The site on this HTH arsR-type domain-containing protein from Bacillota poses a mixed chemical problem. Its helices expose aromatic and aliphatic side chains beside acidic ones, so a binder must cover nonpolar surface without stranding charges. All structures and binding outcomes here are computed predictions, and none comes from an assay.

Target sequence: MLEGVKIEALSRLFKVFGEPTRIKILWALNVHELCVLDICEVLDMTKSAVSHQLSTLKEAKLVKSRREGKEVYYSLDDEHVKEIFETGIVHVSHRCREGEKE

Starting nanobody (VHH): QVQLVESGGGLVQPGGSLRLSCAASGITIEYRLVGWYRQAPGKQRELVARSLDDYITNYADSVKGRFTISRDNDKSTVYLQMNSLKPEDTAVYYCNIKEFRSEGRPSRESWGQGTQVTVSS

Predicted complex (target, then binder):
Amino acid sequence: MLEGVKIEALSRLFKVFGEPTRIKILWALNVHELCVLDICEVLDMTKSAVSHQLSTLKEAKLVKSRREGKEVYYSLDDEHVKEIFETGIVHVSHRCREGEKE
Amino acid sequence: QVQLVESGGGLVQPGGSLRLSCAASGITIEYRLVGWYRQAPGKQRELVARSLDDYITNYADSVKGRFTISRDNDKSTVYLQMNSLKPEDTAVYYCNIKEFRSEGRPSRESWGQGTQVTVSS
Repeated sequence: MLEGVKIEALSRLFKVFGEPTRIKILWALNVHELCVLDICEVLDMTKSAVSHQLSTLKEAKLVKSRREGKEVYYSLDDEHVKEIFETGIVHVSHRCREGEKE
Repeated sequence: QVQLVESGGGLVQPGGSLRLSCAASGITIEYRLVGWYRQAPGKQRELVARSLDDYITNYADSVKGRFTISRDNDKSTVYLQMNSLKPEDTAVYYCNIKEFRSEGRPSRESWGQGTQVTVSS
């Protein structure tokens, strides 16, 4: 039996994870460490919109940041976040492509 | 040494189609931001299409529904399928590939020399 705190934390994690724009940001960060301007270019978004999404993701511990010179770079927070994301992609691709029936 | 060579341009009638290709050498294009830009006489270069992959792809409003960017990672080639062409699509079309900064490597942006597309009756 999961503790109520762990259930709530897990639920909150997936709610933040499960927004399409945030999924796109996480996908880009899965393959690259990117600054805000790079993310703006990749996703065709404004700087303020990207910064807002990154703040939400960082508060949820899905991404982390580091400073390099004058730029702040973002990446997935840890290997567990990366594994969750990659597993989810494999799962949806496997089910869609193979048409699991039976 | 990165080199991008565009091809597939030409003269077409309004409503026609063309497929542009951009052969990249000296670089792999998987996980790279690829794009097509265009520049008409007397105008500034503008974005036509830009793609990180099948899931993250953006088009200029003026070409949505008519143009499709794609790539073949094994051939290191970027494509632009242009359908329902209009006179205002007349321009030189340029291929662009961006490598983001990574450990030990600075960012790099590469451009082709362009291919002419002319849409006229």

Numbering runs sequentially along each chain rather than by an antibody scheme. Edited positions always belong to the binder, and the residues they contact belong to the target. Each mutant is compared with the parent sequence, the best design up to that point.

## Mutant 1

The edits are L to V at position 33 in CDR1 and N to P at position 58 in CDR2. L33 rests against E41 and V42, while N58 touches D44 and hydrogen-bonds to the V42 backbone. The mutant is predicted to bind far worse, with no reliable placement on the target. Valine has less reach, and proline cannot donate that bond; either could matter.

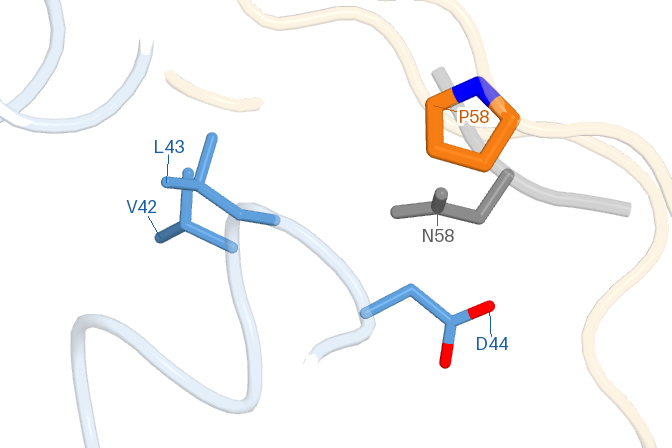
N to P at position 58 near target V42, L43 and D44, with old side chains gray, new ones orange and target residues blue. These views use one predicted model apiece and draw its polar contacts as dashes; the text goes by what most predictions agree on, which may be fewer bonds.

## Mutant 2

N to M at position 58 accompanies K to H at position 98 in CDR3. N58 bonds to the V42 backbone, and K98 forms salt bridges with D38 and E41. Predicted binding is worse. M58 touches L43 and D44 but loses the bond, while H98 hydrogen-bonds to D38 and contacts E41. Mostly neutral histidine is probably a poor substitute for lysine beside these acids.

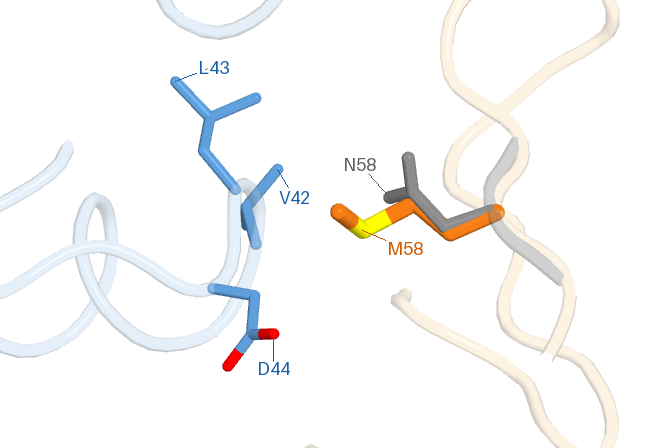
N to M at position 58 near target V42, L43 and D44, with the old binder overlaid on the new pose.

## Mutant 3

This mutant combines I to Y at position 56 with F to L at position 100. I56 lies against K24, W27, V42 and L43, and F100 covers H32, L34, D38 and V42. It is predicted to bind far worse, and its pose is uncertain. Tyrosine may crowd one patch while leucine underfills the other.

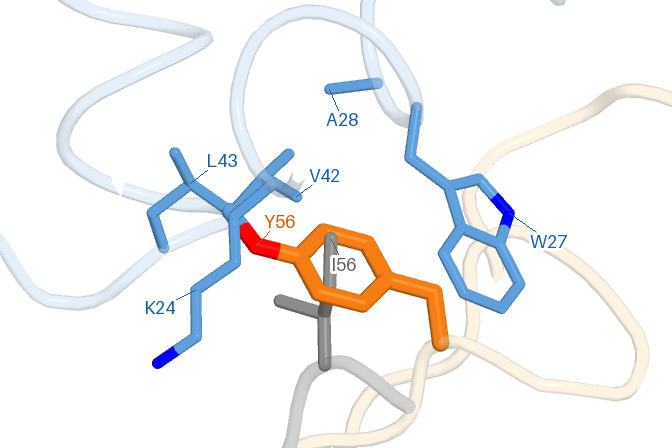
I to Y at position 56 near target K24, W27, A28, V42 and L43.

## Mutant 4

Here I to L at position 56 joins R to Y at position 101. I56 sits between the helices bearing W27 and V42. R101 touches Y73 and pairs with E68, but lies near the like-charged R66. The mutant is predicted to bind better and becomes the parent sequence. L56 adds A28 to its contacts, and Y101 hydrogen-bonds to E68 while keeping Y73. Closer nonpolar fit and relief of repulsion may both contribute.

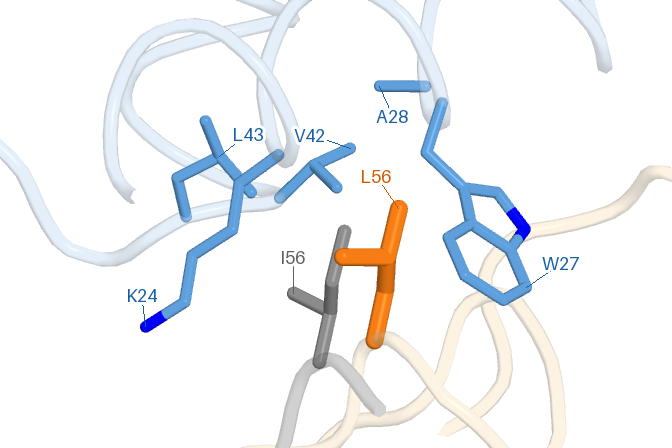
I to L at position 56 near target K24, W27, A28, V42 and L43.

## Mutant 5

The edits are L to F at position 52, D to T at position 53 and F to N at position 100. L52 contacts A28, V31 and V42, D53 hydrogen-bonds to W27, and F100 covers the patch around L34. Binding is predicted to be far worse. F52 reaches L34, T53 only grazes V31, and N100 makes no lasting contact. Y101 abandons E68 and Y73 for H32, L34 and D38, suggesting that the loop rearranges to fill the phenylalanine's place.

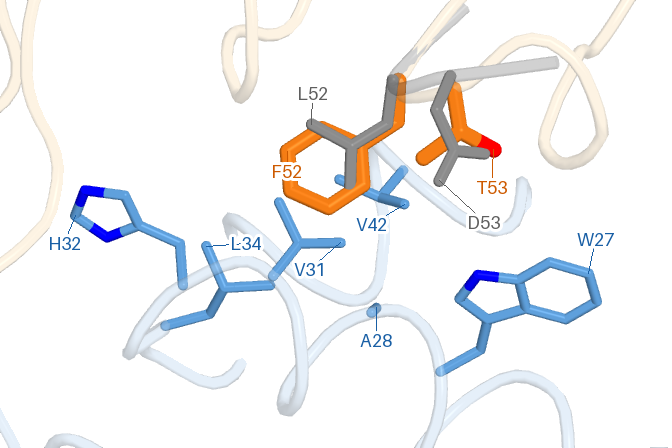
L to F at position 52 and D to T at position 53 near target W27, A28, V31, L34 and V42.

## Mutant 6

Y to R at position 55 comes with L to F at position 56. Both original residues touch W27, and L56 also meets K24, A28, V42 and L43. This pair is predicted to bind far worse. R55 stays on W27, but F56 loses K24, and the binder's L33, L52 and D53 all lose contacts. The bulkier ring may displace its neighbors.

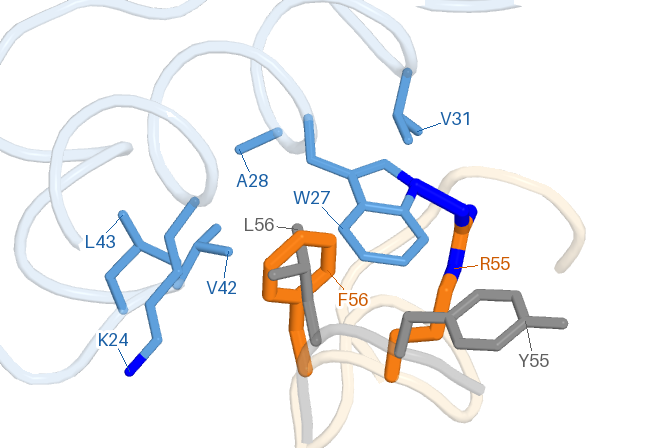
Y to R at position 55 and L to F at position 56 near target K24, W27, A28 and V42.

## Mutant 7

This mutant carries N to K at position 58, F to Y at position 100 and Y to W at position 101. The original residues engage the V42 backbone, the L34 patch, and E68 with Y73, respectively. It is predicted to bind far worse and finds no dependable pose. The enlarged rings may fit poorly, though the lysine could equally be responsible.

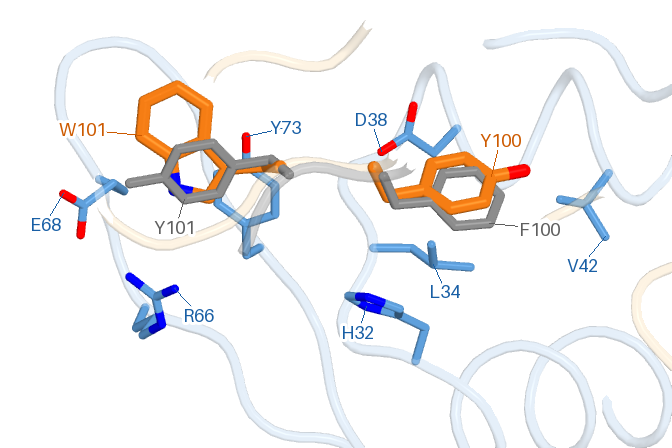
F to Y at position 100 and Y to W at position 101 near target H32, L34, E68 and Y73.

## Mutant 8

Y to A at position 31 is paired with Y to Q at position 55. These tyrosines lie against the target's V31 and W27, respectively. Predicted binding is better, and both edits enter the parent sequence. A31 only brushes the target's V31 and H32, while Q55 keeps W27. Neither ring seems essential, but the contacts do not explain the gain.

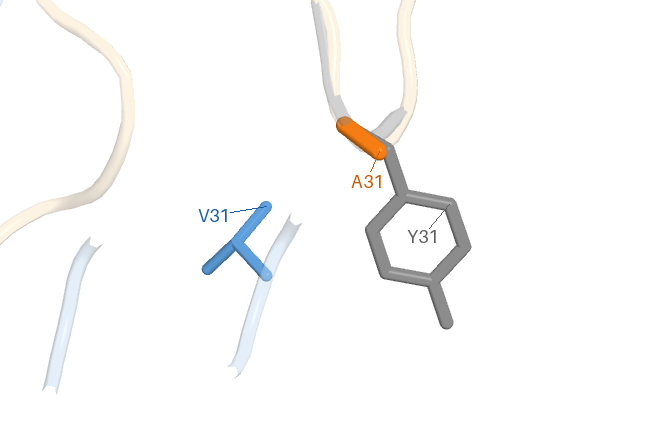
Y to A at position 31 beside target V31.

## Mutant 9

The edits are L to W at position 52 and Y to R at position 101. L52 meets A28, V31 and V42, while Y101 engages E68 and Y73. The mutant is predicted to bind far worse. W52 adds H32, L34 and a hydrogen bond to the A28 backbone, but R101 loses E68. The binder's L33 and L56 also lose V42, and K98 loses its D38 salt bridge, so tryptophan may wedge the interface apart.

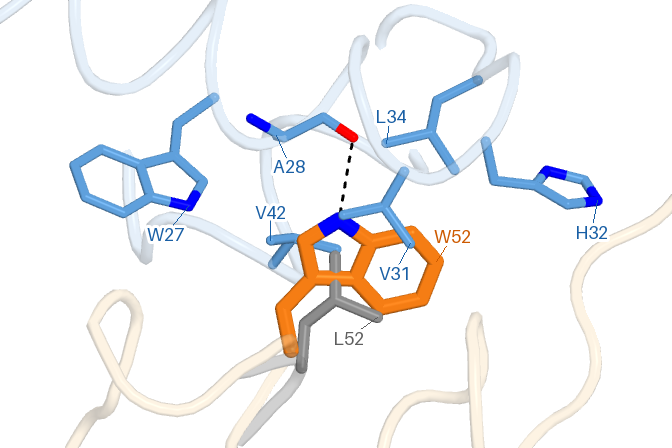
L to W at position 52 near target A28, V31, H32, L34 and V42.

## Mutant 10

Q to L at position 55 accompanies K to Y at position 98. Q55 touches W27, and K98 pairs with D38 and E41. Far worse binding is predicted. L55 keeps W27, while Y98 contacts both acids and hydrogen-bonds to D38. As with histidine, a hydrogen bond seems not to replace the positive charge.

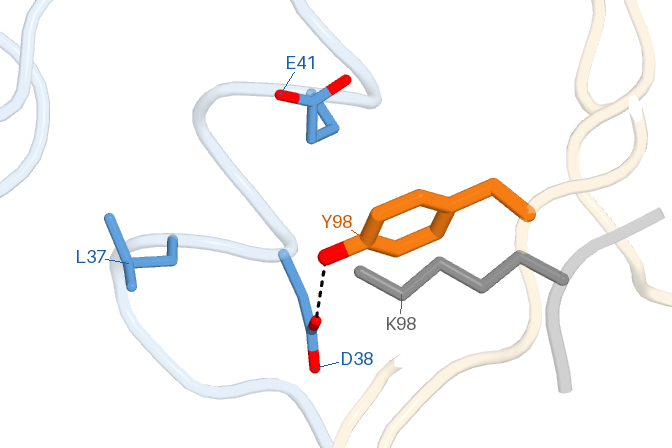
K to Y at position 98 near target L37, D38 and E41.

## Mutant 11

This mutant combines R to Y at position 50, L to D at position 56 and G to Y at position 104. R50 engages E41 through a salt bridge and a backbone hydrogen bond, L56 sits between W27 and V42, and G104 grazes E68. It is predicted to bind far worse, without a trustworthy pose. Losing an ion pair and burying an acid are both plausible costs.

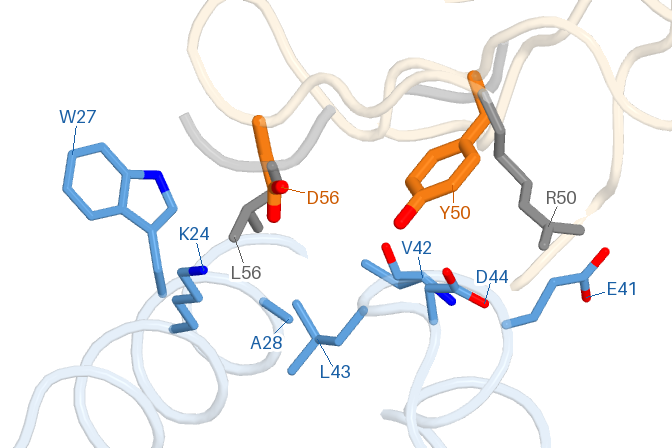
R to Y at position 50 and L to D at position 56, overlaid on the parent's pose near target W27, E41 and V42.

## Mutant 12

L to F at position 33 joins D to F at position 53. L33 contacts E41 and V42, and D53 touches and hydrogen-bonds to W27. Predicted binding is far worse, and no convincing complex emerges. There may be too little room for one or both rings.

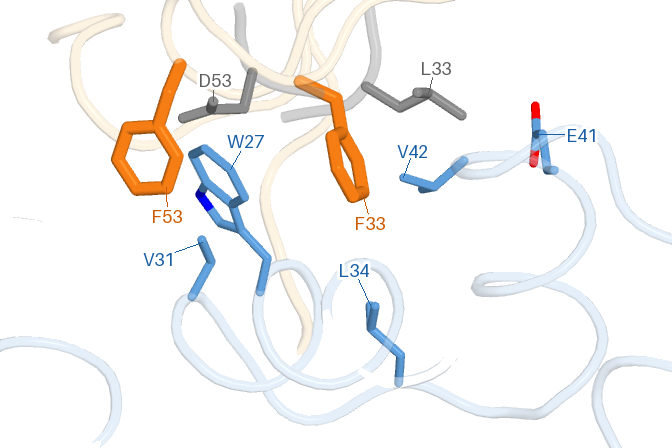
L to F at position 33 and D to F at position 53 near target W27, V31, E41 and V42.

## Mutant 13

The edits are F to L at position 100 and S to H at position 102. F100 spans H32, L34, D38 and V42, while S102 only brushes H32. The mutant is predicted to bind far worse. L100 no longer reaches V42, and H102 remains marginal, which points to the lost phenyl ring as the likelier cause.

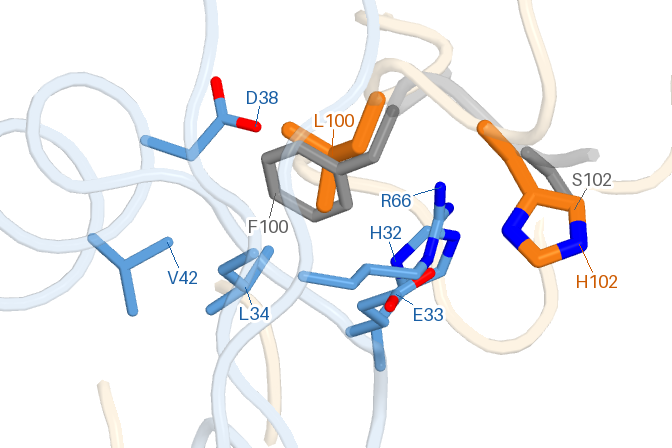
F to L at position 100 and S to H at position 102 near target H32, L34, D38 and V42.

## Mutant 14

D to E at position 53 comes with F to R at position 100. D53 bonds to W27, and F100 covers the L34 patch. This combination is predicted to bind far worse, with no settled pose. Although D38 is nearby, arginine probably suits L34 and V42 poorly.

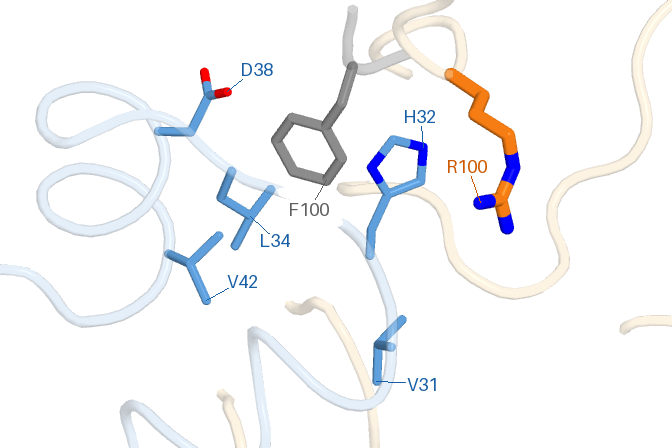
F to R at position 100, overlaid on the parent's pose near target H32, L34, D38 and V42.

## Mutant 15

L to N at position 52 is paired with L to E at position 56. Both leucines lie against A28 and V42. Binding is predicted to be far worse, and the placement is unreliable. Polar groups here would likely shed water without finding good partners.

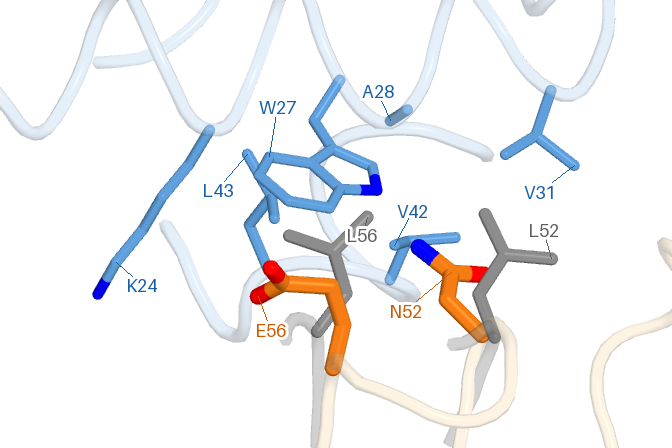
L to N at position 52 and L to E at position 56, overlaid on the parent's pose near target W27, A28 and V42.

## Mutant 16

This mutant carries D to T at position 53, E to Y at position 103 and E to R at position 109. D53 bonds to W27, E103 has no stable contact, and E109 sits near the like-charged E41. It is predicted to bind better and becomes the parent sequence. T53 grazes W27 and V31, Y103 brushes E68, and R109 forms a salt bridge with E41. Turning repulsion into attraction is the likeliest benefit, though no edit is tested alone.

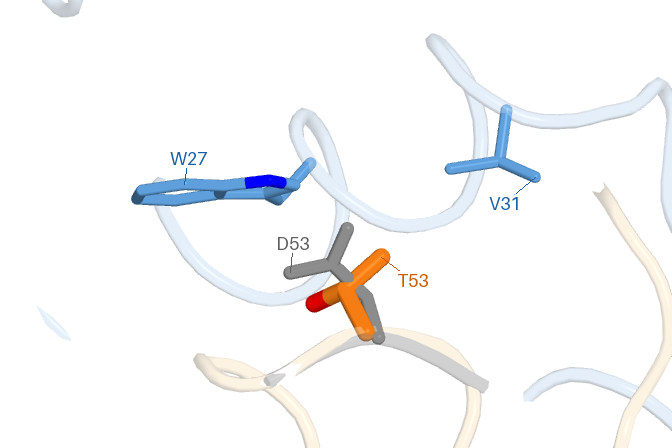
D to T at position 53 near target W27 and V31.

## Mutant 17

F to M at position 100 accompanies Y to D at position 101. F100 covers the L34 patch, and Y101 engages E68 and Y73. The mutant is predicted to bind far worse. M100 keeps H32 and L34 and adds a backbone hydrogen bond to H32, but loses D38 and V42. D101 only skims H32 and Y73. Both side chains probably cover too little, and E68 may repel the aspartate.

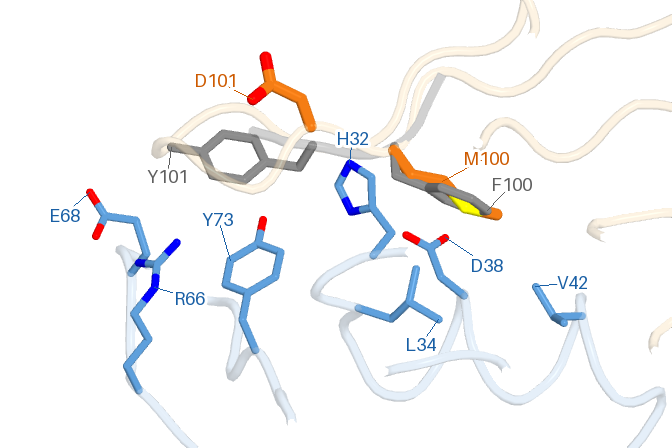
F to M at position 100 and Y to D at position 101 near target H32, L34, V42, E68 and Y73.

## What the target wants

The best design is mutant 16, which also carries the edits of mutants 4 and 8. It is predicted to bind far better than the start, with a confidently modelled interface.

Final sequence: QVQLVESGGGLVQPGGSLRLSCAASGITIEARLVGWYRQAPGKQRELVARSLTDQLTNYADSVKGRFTISRDNDKSTVYLQMNSLKPEDTAVYYCNIKEFYSYGRPSRRSWGQGTQVTVSS

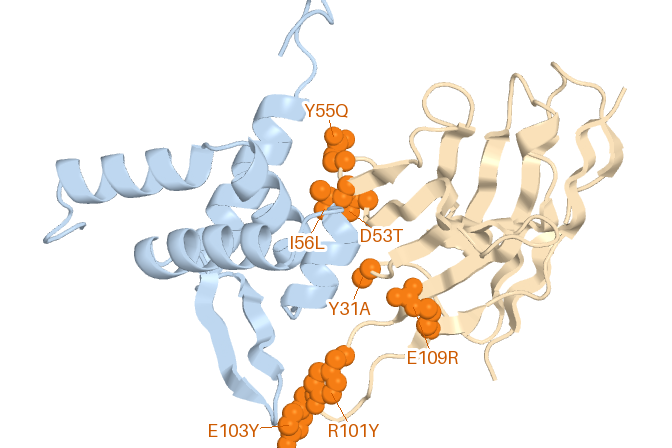
The final complex, with the target pale blue, the binder pale orange and side chains that differ from the start as orange spheres.

The predictions favor a close nonpolar fit around the target's V42, supplied by the binder's L33, L52, L56 and F100. Every mutant with an aromatic or polar residue at 52 or 56, or without phenylalanine at 100, is predicted to bind far worse. Because edits always come in groups, these preferences remain inferences.

The target's D38 and E41 appear to want positive partners, provided by the binder's R50, K98 and R109. The models also favor N58 for its hydrogen bond to the V42 backbone, and Y101 against E68 and Y73. Binder positions 31, 53 and 55 accept some small or polar side chains. The predictions argue against extra bulk or buried acids in the nonpolar center, and against giving up positive charge beside the target's acidic helix.